Scientist: One target residue stands out to me: a phenylalanine exposed on a helix, in a neighborhood crowded with arginines and lysines. What protein is this?

Colleague: RNA polymerase subunit sigma-24, a bacterial sigma factor, the kind of subunit that guides the polymerase to promoters. The structures and binding outcomes we'll discuss are computer estimates; none has been measured.

Scientist: Here are the two starting sequences.
Target: MVKAERSLIDRSRQGDGEAFSLLVRRYEDRIFRLAKSVCSGLPSEAEDVYQETFLTAFKKIKGFRQDSDLGTWLYRIASNLCFMRHRKKKSEPFVPLLDRPHDHDDEPGHRQFPDGLPTPEEAARKKELVDHVAKALGKLPMDYRLVLTLRDIEGLSNEETAKILKLSLAAVKSRLHRGRLFLRDEFERIANPSSAARISRR
Starting binder: MTKLEKKIEKILKPMIEKGHLSIDEMIDIGFAVMKKNGNTDKPENRKIMYNVLYKFLEILDEVDKKREKKKK

Structure prediction before any mutation:
């Protein structure tokens, strides 16, 4: 844990809302990605999980143990909220709102490790790729999406993923294997499209 | 094209074997390598990143299997 982050955690535990807001900015994109990848049939549900995650975190940060990883703790809160919402969900299909969440083409795409400012074209290509990954994840059952998101989207270890989700390592690995095979099939299909959107050869 | 895919894979494989690498980090690395080779905006290069994603997931499986065998 970096020295600056520890200071923000300590101040947040004492009720400093500005310090907590800075912690939120460090993790907001990761938590929103989790909510979109796992909880979403609707963008509004992802936003609700995102907001409730940080509200819950603010209420509980006094009990956060400093020897624990804050990111892991936040992922656990968000994952539990996604799971509880899924349990309460009626068997009605969700219709995605494709026109709204990322229709602002003048915005930077995703938060990434910049080596310099990306051009608008580079940002758009990265966003397109990430959106396709998210759509492919959306085709999987939620328990598969959750494991894949934590492990392969957020880069957590198998052990961290098992801890967050309260699963055995074997269960995590089994879901990863089957989910990764599905995603590879999806990416191969996109890379070699036979759809009407592909321009035929001249 | 395939040379660029192999170059990206060569960078990614030891990073995955050493520790954890997310899809976002993999994507950043892939585009950084493509940028250094002057290829980031060409339409033919869209296939490269999807092929790299495919390979990335394959390497993750390989590394997970090797770690399981070595834990004994």
């Amino acid at each position: 844990m970096v020295k600056a982050e520890r200071s923000l955690i300590d101040r947040s535990r004492q009720g400093d809302g500005e310090a907590f807001s800075l912690l939120v900015r460090r993790y907001e994109d990761r938590i929103f990605r989790l909510a979109k990848s796992v909880c979403s049939g609707l963008p509004s549900e992802a936003e609700d999980v995102y907001q409730e995650t940080f509200l819950t975190a603010f209420k509980k940060i006094k009990g956060f143990r400093q020897d624990s990883d804050l990111g892991t703790w936040l992922y656990r809160i968000a994952s539990n909220l996604c799971f509880m919402r899924h349990r309460k969900k009626k068997s009605e299909p969700f219709v995605p709102l494709l026109d709204r969440p990322h229709d602002h083409d003048d915005e930077p795409g995703h938060r990434q490790f910049p080596d310099g400012l990306p051009t608008p074209e580079e940002a758009a290509r990265k966003k397109e790729l990430v959106d396709h990954v998210a759509k492919a994840l959306g085709k999987l059952p939620m328990d598969y999406r959750l494991v894949l998101t934590l492990r392969d989207i957020e880069g957590l270890s198998n052990e961290e993923t098992a801890k967050i989700l309260k699963l055995s390592l074997a269960a995590v690995k089994s879901r990863l294997h089957r989910g990764r095979l599905f995603l590879r099939d999806e990416f191969e299909r996109i890379a070699n499209p036979s759809s009407a959107a592909r321009i035929s050869r001249r | 094209m395939t040379k660029l895919e192999k170059k990206i894979e060569k960078i990614l494989k030891p990073m995955i074997e050493k520790g954890h690498l997310s899809i976002d980090e993999m994507i950043d690395i892939g585009f950084a390598v493509m940028k250094k080779n002057g290829n980031t905006d060409k339409p033919e290069n869209r296939k490269i990143m999807y092929n790299v994603l495919y390979k990335f997931l394959e390497i993750l499986d390989e590394v997970d299997k090797k770690r399981e065998k070595k834990k004994k």

Colleague: That phenylalanine is the target's Phe187. In the starting model, the binder's Tyr50, Leu53 and Leu57, all on its third helix, lie against it. Around them, acidic binder residues pair with the target's basic ones.

Scientist: Start with leucine 57 to phenylalanine plus aspartate 61 to glutamate. Leu57 touches the target's Leu183, Arg184 and Phe187, and Asp61 has a salt bridge with its Arg180. Is the interaction likely to be reinforced?

Colleague: Yes, likely reinforced, by prediction, and this becomes the working design. Phe57 keeps those contacts and adds Arg180; Glu61 keeps the salt bridge and also lies against Arg180. The larger aromatic ring probably covers more surface, though the edits aren't separated.

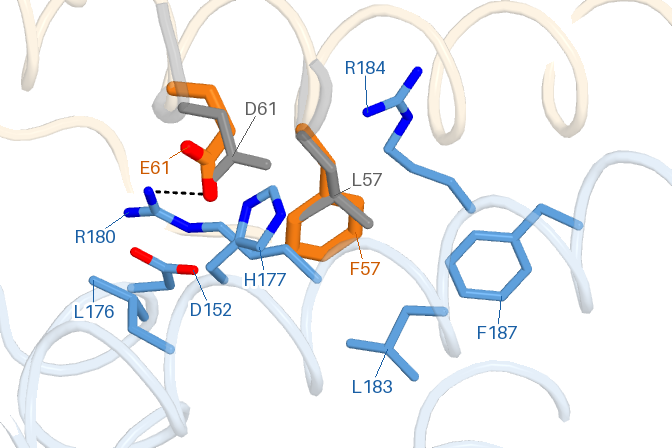
Leucine 57 to phenylalanine and aspartate 61 to glutamate, old side chains gray and new ones orange, beside target residues in blue that include Arg180, Leu183 and Phe187. Dashes in these pictures mark polar contacts in a single prediction; the text counts only contacts that most of the models share.

Scientist: Next, four edits: isoleucine 23 to histidine, isoleucine 29 to methionine, tyrosine 50 to histidine and leucine 53 to valine. Ile23 touches the target's Val133 and Ile153, and Ile29 nothing steady. Tyr50 covers Leu129, His132, Phe187, Ile190 and Ala191, with a hydrogen bond to His132. Leu53 meets Leu129, Val133 and Phe187. Does this improve complementarity?

Colleague: No, binding is predicted to worsen greatly, so the working design stays. The model can't place this variant reliably, so there are no new contacts to read. Polar histidines in two greasy spots may contribute.

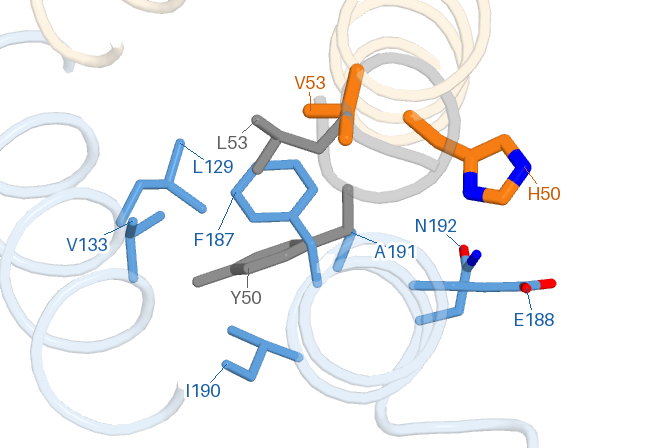
Tyrosine 50 to histidine and leucine 53 to valine, near the target's Leu129, Val133, Phe187 and Ile190.

Scientist: Suppose someone swapped in lysine 42 to leucine, methionine 49 to serine, leucine 53 to isoleucine and glutamate 68 to isoleucine. Lys42 has no steady contact, Met49 rests on the target's Leu129, Leu53 is as before, and Glu68 has a salt bridge with Lys173. An upgrade?

Colleague: No, a steep predicted downgrade, and it isn't carried forward. Again the modelled placement is too uncertain to interpret. Small, polar serine is a poor match for Leu129, but the blame can't be divided.

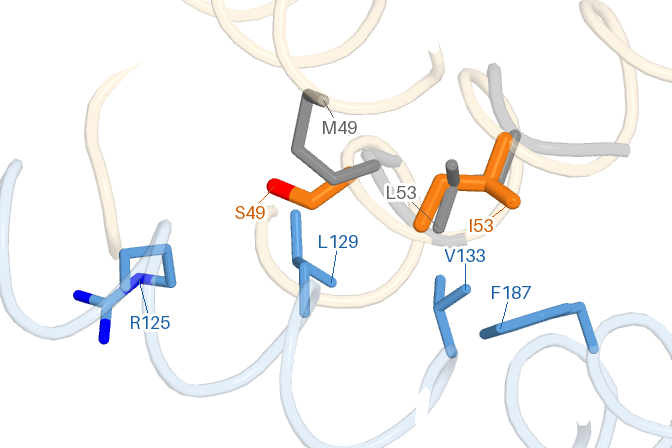
Leucine 53 to isoleucine and methionine 49 to serine, near the target's Arg125, Leu129, Val133 and Phe187.

Scientist: Then histidine 20 to leucine, leucine 53 to phenylalanine, glutamate 58 to asparagine and glutamate 68 to valine. His20 touches the target's Asp152, Ile153, Glu154 and Gly155, and its side chain hydrogen-bonds to the backbone of Ile153. Glu58 has a salt bridge with Arg184; Leu53 and Glu68 are as before. Does this variant show enhanced affinity?

Colleague: No, its predicted affinity is much diminished, and the working design stands. No dependable contacts emerge. Leucine's side chain can't replace histidine's hydrogen bond, which may be part of the cost.

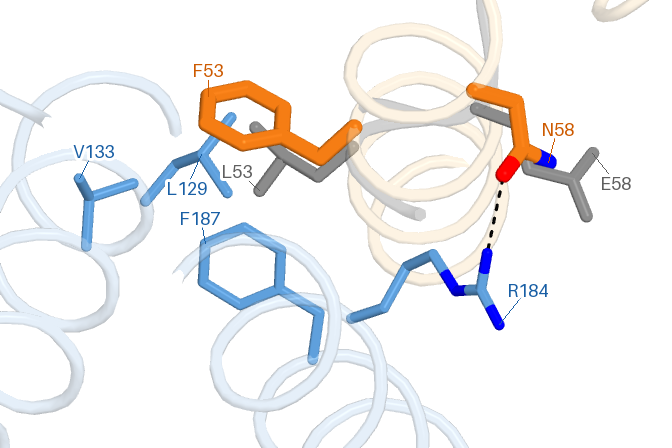
Leucine 53 to phenylalanine and glutamate 58 to asparagine, near the target's Leu129, Val133, Arg184 and Phe187.

Scientist: What about isoleucine 23 to leucine, isoleucine 29 to arginine, lysine 35 to tyrosine and glutamate 61 to tyrosine? Ile23 touches Val133 and Ile153, Ile29 nothing steady. Lys35 has a salt bridge with the target's Glu122, and Glu61 one with Arg180. Does this strengthen the hold?

Colleague: No, the predicted hold gets far weaker; the variant is dropped. Leu23 keeps only Val133, Arg29 finds nothing steady, Tyr35 touches Glu122 without the salt bridge, and Tyr61 moves to His177 and Leu181. Both Leu23 and the unedited His20 let go of Ile153, which may contribute.

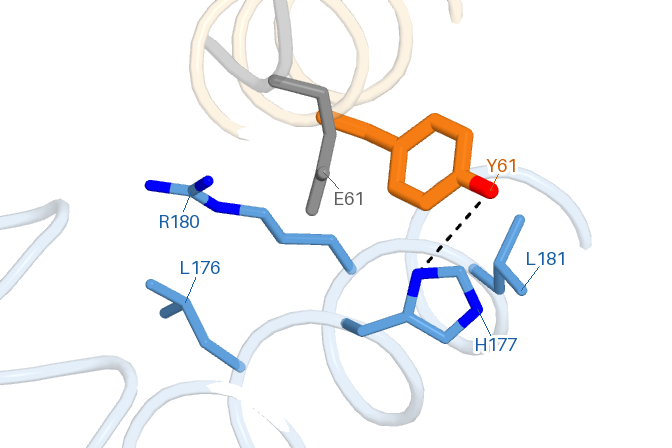
Glutamate 61 to tyrosine, near the target's Leu176, His177, Arg180 and Leu181.

Scientist: Isoleucine 27 to methionine with aspartate 64 to asparagine. Ile27 touches the target's Leu129, and Asp64 has salt bridges with Arg151 and Arg180. Is the interaction likely reinforced?

Colleague: No, likely undermined, and by a wide predicted margin, so the working design is unchanged. The model settles on no trustworthy arrangement. Asparagine carries no charge to offer two arginines, a plausible cost, but the pair isn't split.

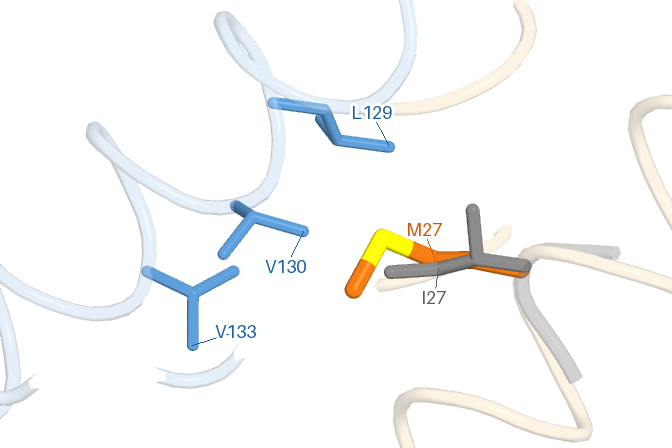
Isoleucine 27 to methionine, near the target's Leu129, Val130 and Val133.

Scientist: Now leucine 21 to threonine, arginine 46 to lysine, tyrosine 54 to glutamate and phenylalanine 57 to isoleucine. Leu21 only grazes the target's Asp152. Arg46 has a salt bridge with Glu128. Tyr54 lies on Arg184 and Glu188, with a hydrogen bond to Arg184. Phe57 touches Arg180, Leu183, Arg184 and Phe187. Better complementarity?

Colleague: No, binding is predicted to worsen, so these edits are left out. Thr21 makes only glancing contacts, Lys46 keeps its salt bridge, and Ile57 keeps all four neighbors. Glu54 still meets Arg184 but sits near Glu188, where like charges may repel.

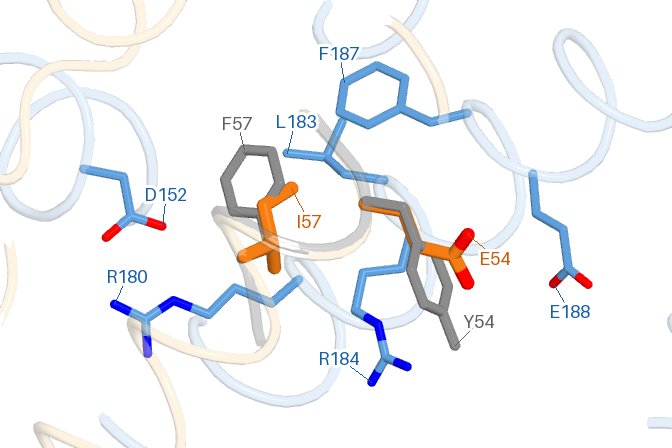
Phenylalanine 57 to isoleucine and tyrosine 54 to glutamate, near the target's Arg180, Arg184, Phe187 and Glu188.

Scientist: Suppose someone swapped in a single edit there, tyrosine 54 to alanine, giving up that hydrogen bond to Arg184. An upgrade?

Colleague: Yes, a predicted upgrade, and it becomes the working design. Ala54 still touches Arg184 and Glu188. Elsewhere, Asn51 gains a hydrogen bond to the target's Asn192 and Glu61 reaches His177, but Glu58 loses its salt bridge with Arg184. That mixed tally doesn't really explain the gain.

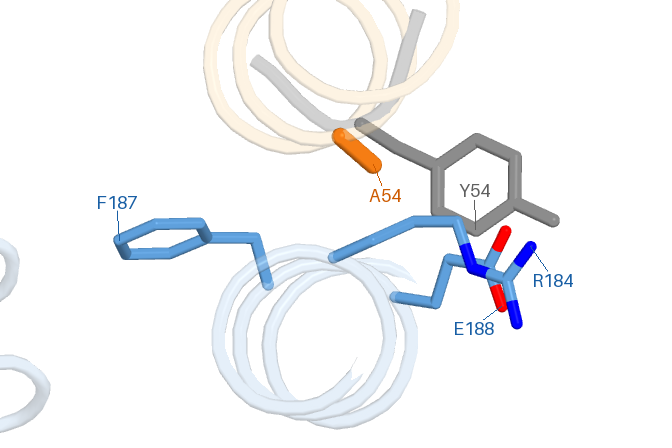
Tyrosine 54 to alanine, near the target's Arg184, Phe187 and Glu188.

Scientist: Tyrosine 50 to methionine, alone. Tyr50 still has its five neighbors and the hydrogen bond to His132. Enhanced affinity over the working design?

Colleague: No, comparable by prediction, so the working design keeps its tyrosine. Met50 retains Leu129, His132, Ile190 and Ala191 but loses Phe187 and the hydrogen bond; Arg46 now makes one to His132. A long, greasy side chain seems able to stand in for the ring.

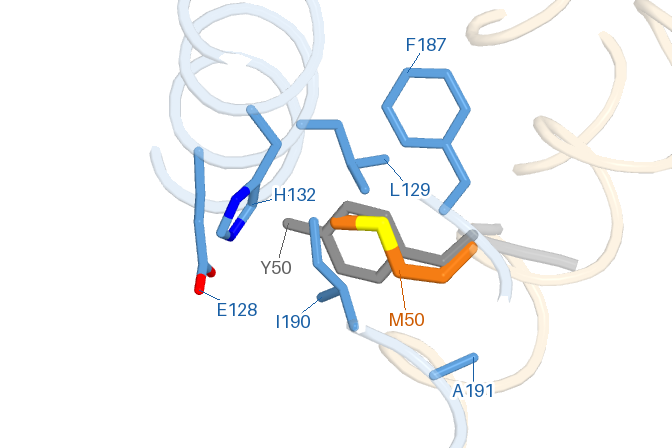
Tyrosine 50 to methionine, near the target's Leu129, His132, Phe187 and Ile190.

Scientist: Glutamate 25 to glutamine, lysine 35 to arginine, tyrosine 50 to alanine and glutamate 58 to lysine. Glu25 has no steady contact, Lys35 pairs with Glu122, Tyr50 is as before, and Glu58 touches Arg184 but sits near Glu188. Does this strengthen the hold?

Colleague: No, binding is predicted to get much weaker, and the variant is set aside. Arg35 keeps its salt bridge and adds a hydrogen bond to the backbone of the target's Gly116. Gln25 grazes His110, and Lys58 grazes Arg184. Ala50 reaches only Ile190 and Ala191, so it's probably too short, though it isn't tested alone.

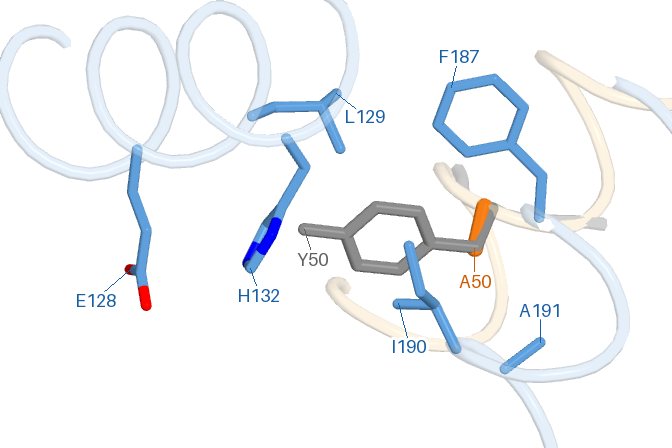
Tyrosine 50 to alanine, near the target's Leu129, His132, Phe187 and Ile190.

Scientist: Glutamate 61 to arginine. Glu61 touches His177 and Arg180, with a hydrogen bond to the first and a salt bridge to the second. Is the interaction reinforced?

Colleague: No, likely undermined, by prediction; glutamate stays. Arg61 lies against Arg180 and Leu181 and comes close to Arg184. Adding positive charge to a positive patch is the likely problem.

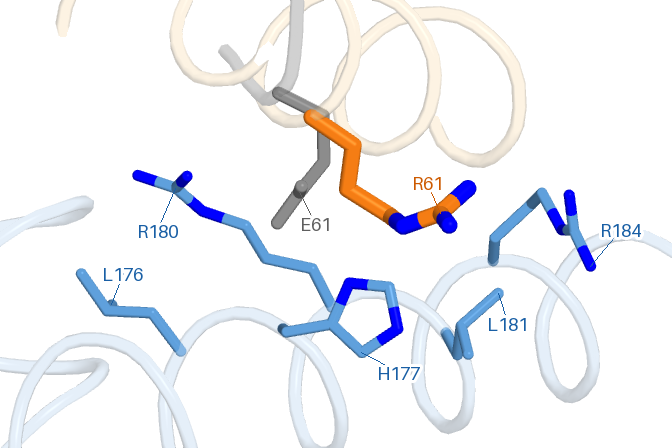
Glutamate 61 to arginine, near the target's His177, Arg180, Leu181 and Arg184.

Scientist: Aspartate 24 to glutamate, tyrosine 50 to leucine, alanine 54 to histidine and glutamate 58 to lysine. Asp24 has no steady contact; Tyr50, Ala54 and Glu58 are as described. Improved complementarity?

Colleague: No, binding is predicted to worsen sharply, and the working design holds. Glu24 grazes the target's Arg33. Leu50 loses Phe187 but keeps its other neighbors. His54 hydrogen-bonds to the backbone of Arg184 but loses Glu188. Lys58 rests on Arg184, an unfavorable charge match that may contribute.

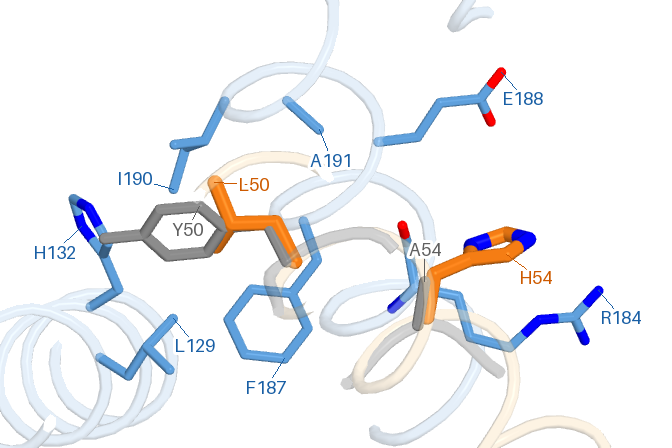
Tyrosine 50 to leucine and alanine 54 to histidine, near the target's Leu129, His132, Arg184 and Phe187.

Scientist: Serine 22 to threonine, isoleucine 23 to valine, aspartate 24 to phenylalanine and tyrosine 50 to methionine. Ser22 grazes Asp152 and Ile153, Ile23 touches Val133 and Ile153, Asp24 nothing steady, and Tyr50 its usual five. An upgrade?

Colleague: Yes, a predicted upgrade, and all four edits enter the working design. Phe24 now covers the target's Leu98, Asp99, Arg100, Pro101, Val130 and Ile153. Thr22 rests on Ile153, Val23 adds Asp152 with a backbone-to-backbone hydrogen bond, and Met50 touches all five neighbors. Phe24's new greasy contact is the likeliest help, but nothing isolates it.

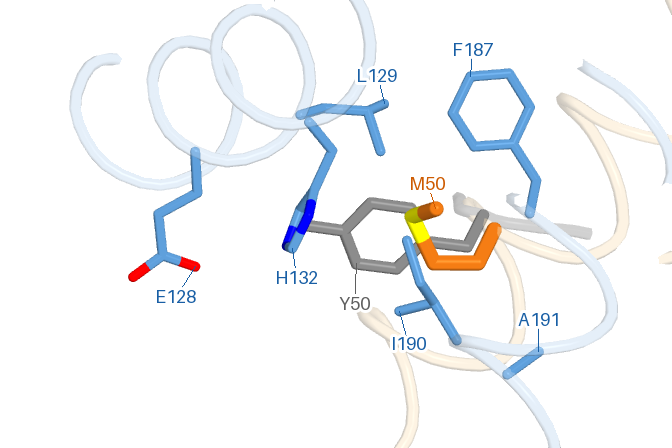
Tyrosine 50 to methionine, near the target's Leu129, His132, Phe187 and Ala191.

Scientist: Leucine 60 to methionine with glutamate 61 to alanine. Leu60 touches Arg180; Glu61 has its His177 hydrogen bond and Arg180 salt bridge. Enhanced affinity?

Colleague: No, comparable by prediction, so neither edit is adopted. Met60 stays on Arg180, while Ala61 touches only Leu181. Losing the charge at 61 seems tolerable here, perhaps because neighboring contacts compensate.

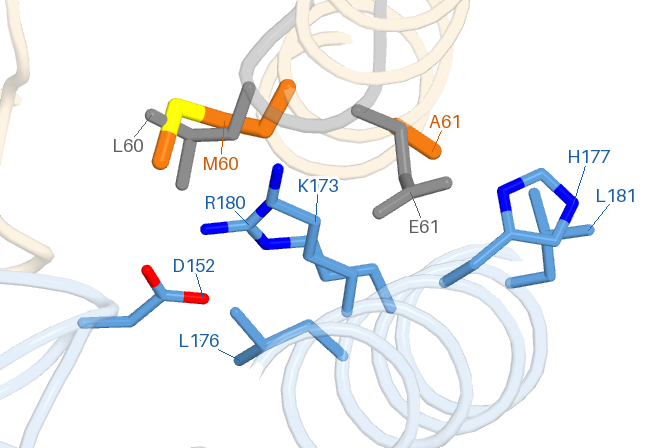
Glutamate 61 to alanine and leucine 60 to methionine, near the target's His177, Arg180 and Leu181.

Scientist: Leucine 53 to isoleucine, by itself, where Leu53 meets Leu129, Val133 and Phe187. Does it strengthen the hold?

Colleague: No, predicted binding stays roughly where it was, and leucine remains. Ile53 touches the same three residues, as expected for side chains of equal size and similar greasiness.

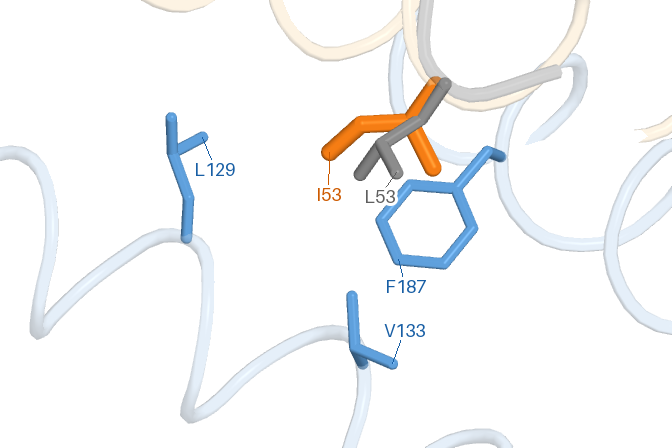
Leucine 53 to isoleucine, near the target's Leu129, Val133 and Phe187.

Scientist: Leucine 60 to tyrosine and glutamate 68 to leucine. Leu60 touches Arg180; Glu68 lies on Lys173 and has a salt bridge with it. Likely reinforced?

Colleague: No, likely undermined, by prediction, and the working design stays. Tyr60 still touches Arg180, but Leu68 only skims Lys173. Losing that charge pair may hurt, though the two edits come together.

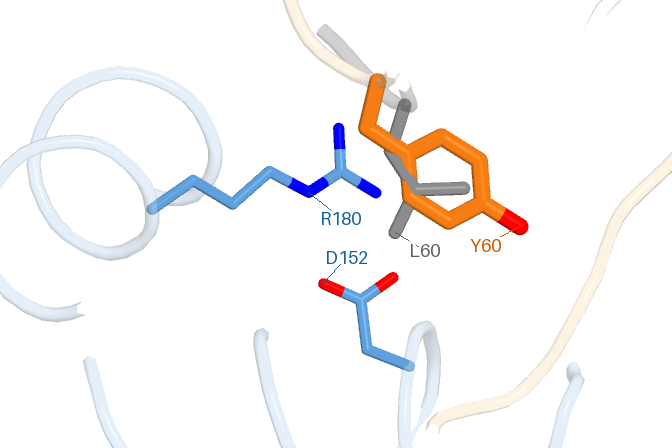
Leucine 60 to tyrosine, near the target's Asp152 and Arg180.

Scientist: Aspartate 28 to glutamate, leucine 53 to tyrosine, glutamate 61 to aspartate and glutamate 68 to methionine. Asp28 has salt bridges with Arg100 and Lys126; the other three are as before. Better complementarity?

Colleague: No, binding is predicted to be unchanged, so nothing is carried forward. Glu28 keeps both salt bridges. Tyr53 keeps its neighbors and hydrogen-bonds to the backbone of Leu129. Asp61 keeps His177 but loses Arg180, and Met68 still covers Lys173 without the charge pair. Gains and losses may cancel.

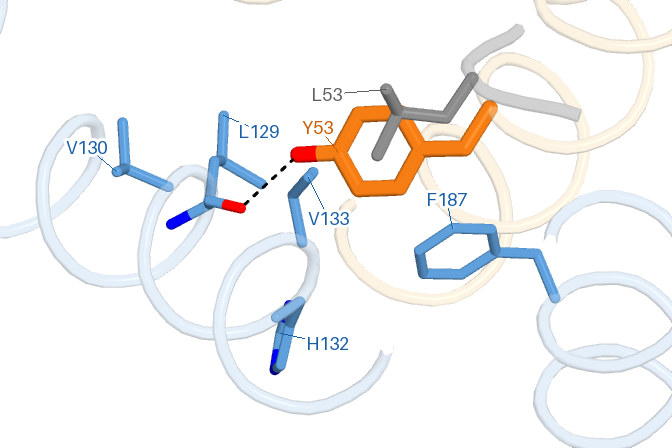
Leucine 53 to tyrosine, near the target's Leu129, Val130, Val133 and Phe187.

Scientist: Valine 23 to tyrosine. Val23 touches Val133, Asp152 and Ile153, with its backbone hydrogen bond to Asp152. An upgrade?

Colleague: No, a predicted downgrade; valine stays. Tyr23 keeps all of that and adds a hydrogen bond to Asp152. But Glu25 loses His110 and its hydrogen bond to the backbone of Arg111, and Leu53 loses Val133. The extra bulk may disturb its surroundings.

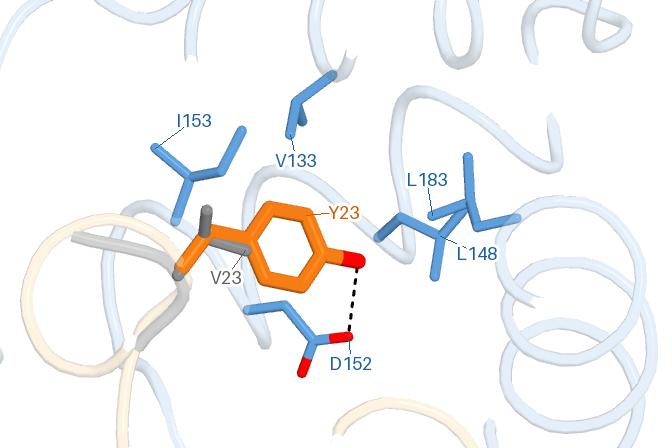
Valine 23 to tyrosine, near the target's Val133, Asp152 and Ile153.

Scientist: So which design is best overall?

Colleague: The one that took in threonine 22, valine 23, phenylalanine 24 and methionine 50, on top of phenylalanine 57, glutamate 61 and alanine 54. It is predicted to bind far better than the start.
Final binder: MTKLEKKIEKILKPMIEKGHLTVFEMIDIGFAVMKKNGNTDKPENRKIMMNVLAKFFEILEEVDKKREKKKK

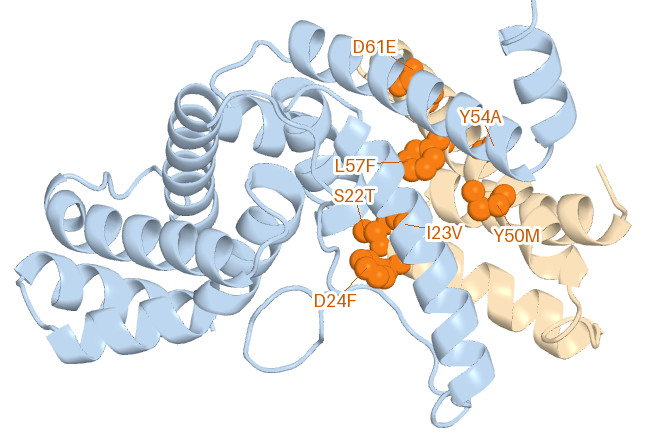
The whole final complex, target pale blue and binder pale orange, with side chains that differ from the start as orange spheres.

Scientist: What does this target want from a binder, then?

Colleague: The predictions favor a greasy core at binder positions 50, 53 and 57, facing Leu129, Val133 and Phe187. Position 50 accepts tyrosine or methionine; alanine, leucine and histidine appear only in variants that fare badly. Position 53 is forgiving: isoleucine alone changes little. Phenylalanine suits 57, and probably 24, over Pro101 and Val130. Position 23 favors compact valine over tyrosine, and small alanine does well at 54.

Scientist: And the charges?

Colleague: Acidic residues at 28, 61, 64 and 68 suit the target's Arg100, Lys126, Arg180 and Lys173, while Lys35 and Arg46 answer its Glu122 and Glu128. Not every pair looks essential: alanine at 61 is tolerated alongside another edit. Arginine at 61 is the clearer thing to avoid, and lysine at 58, beside Arg184, is suspect, though it's only tried in company.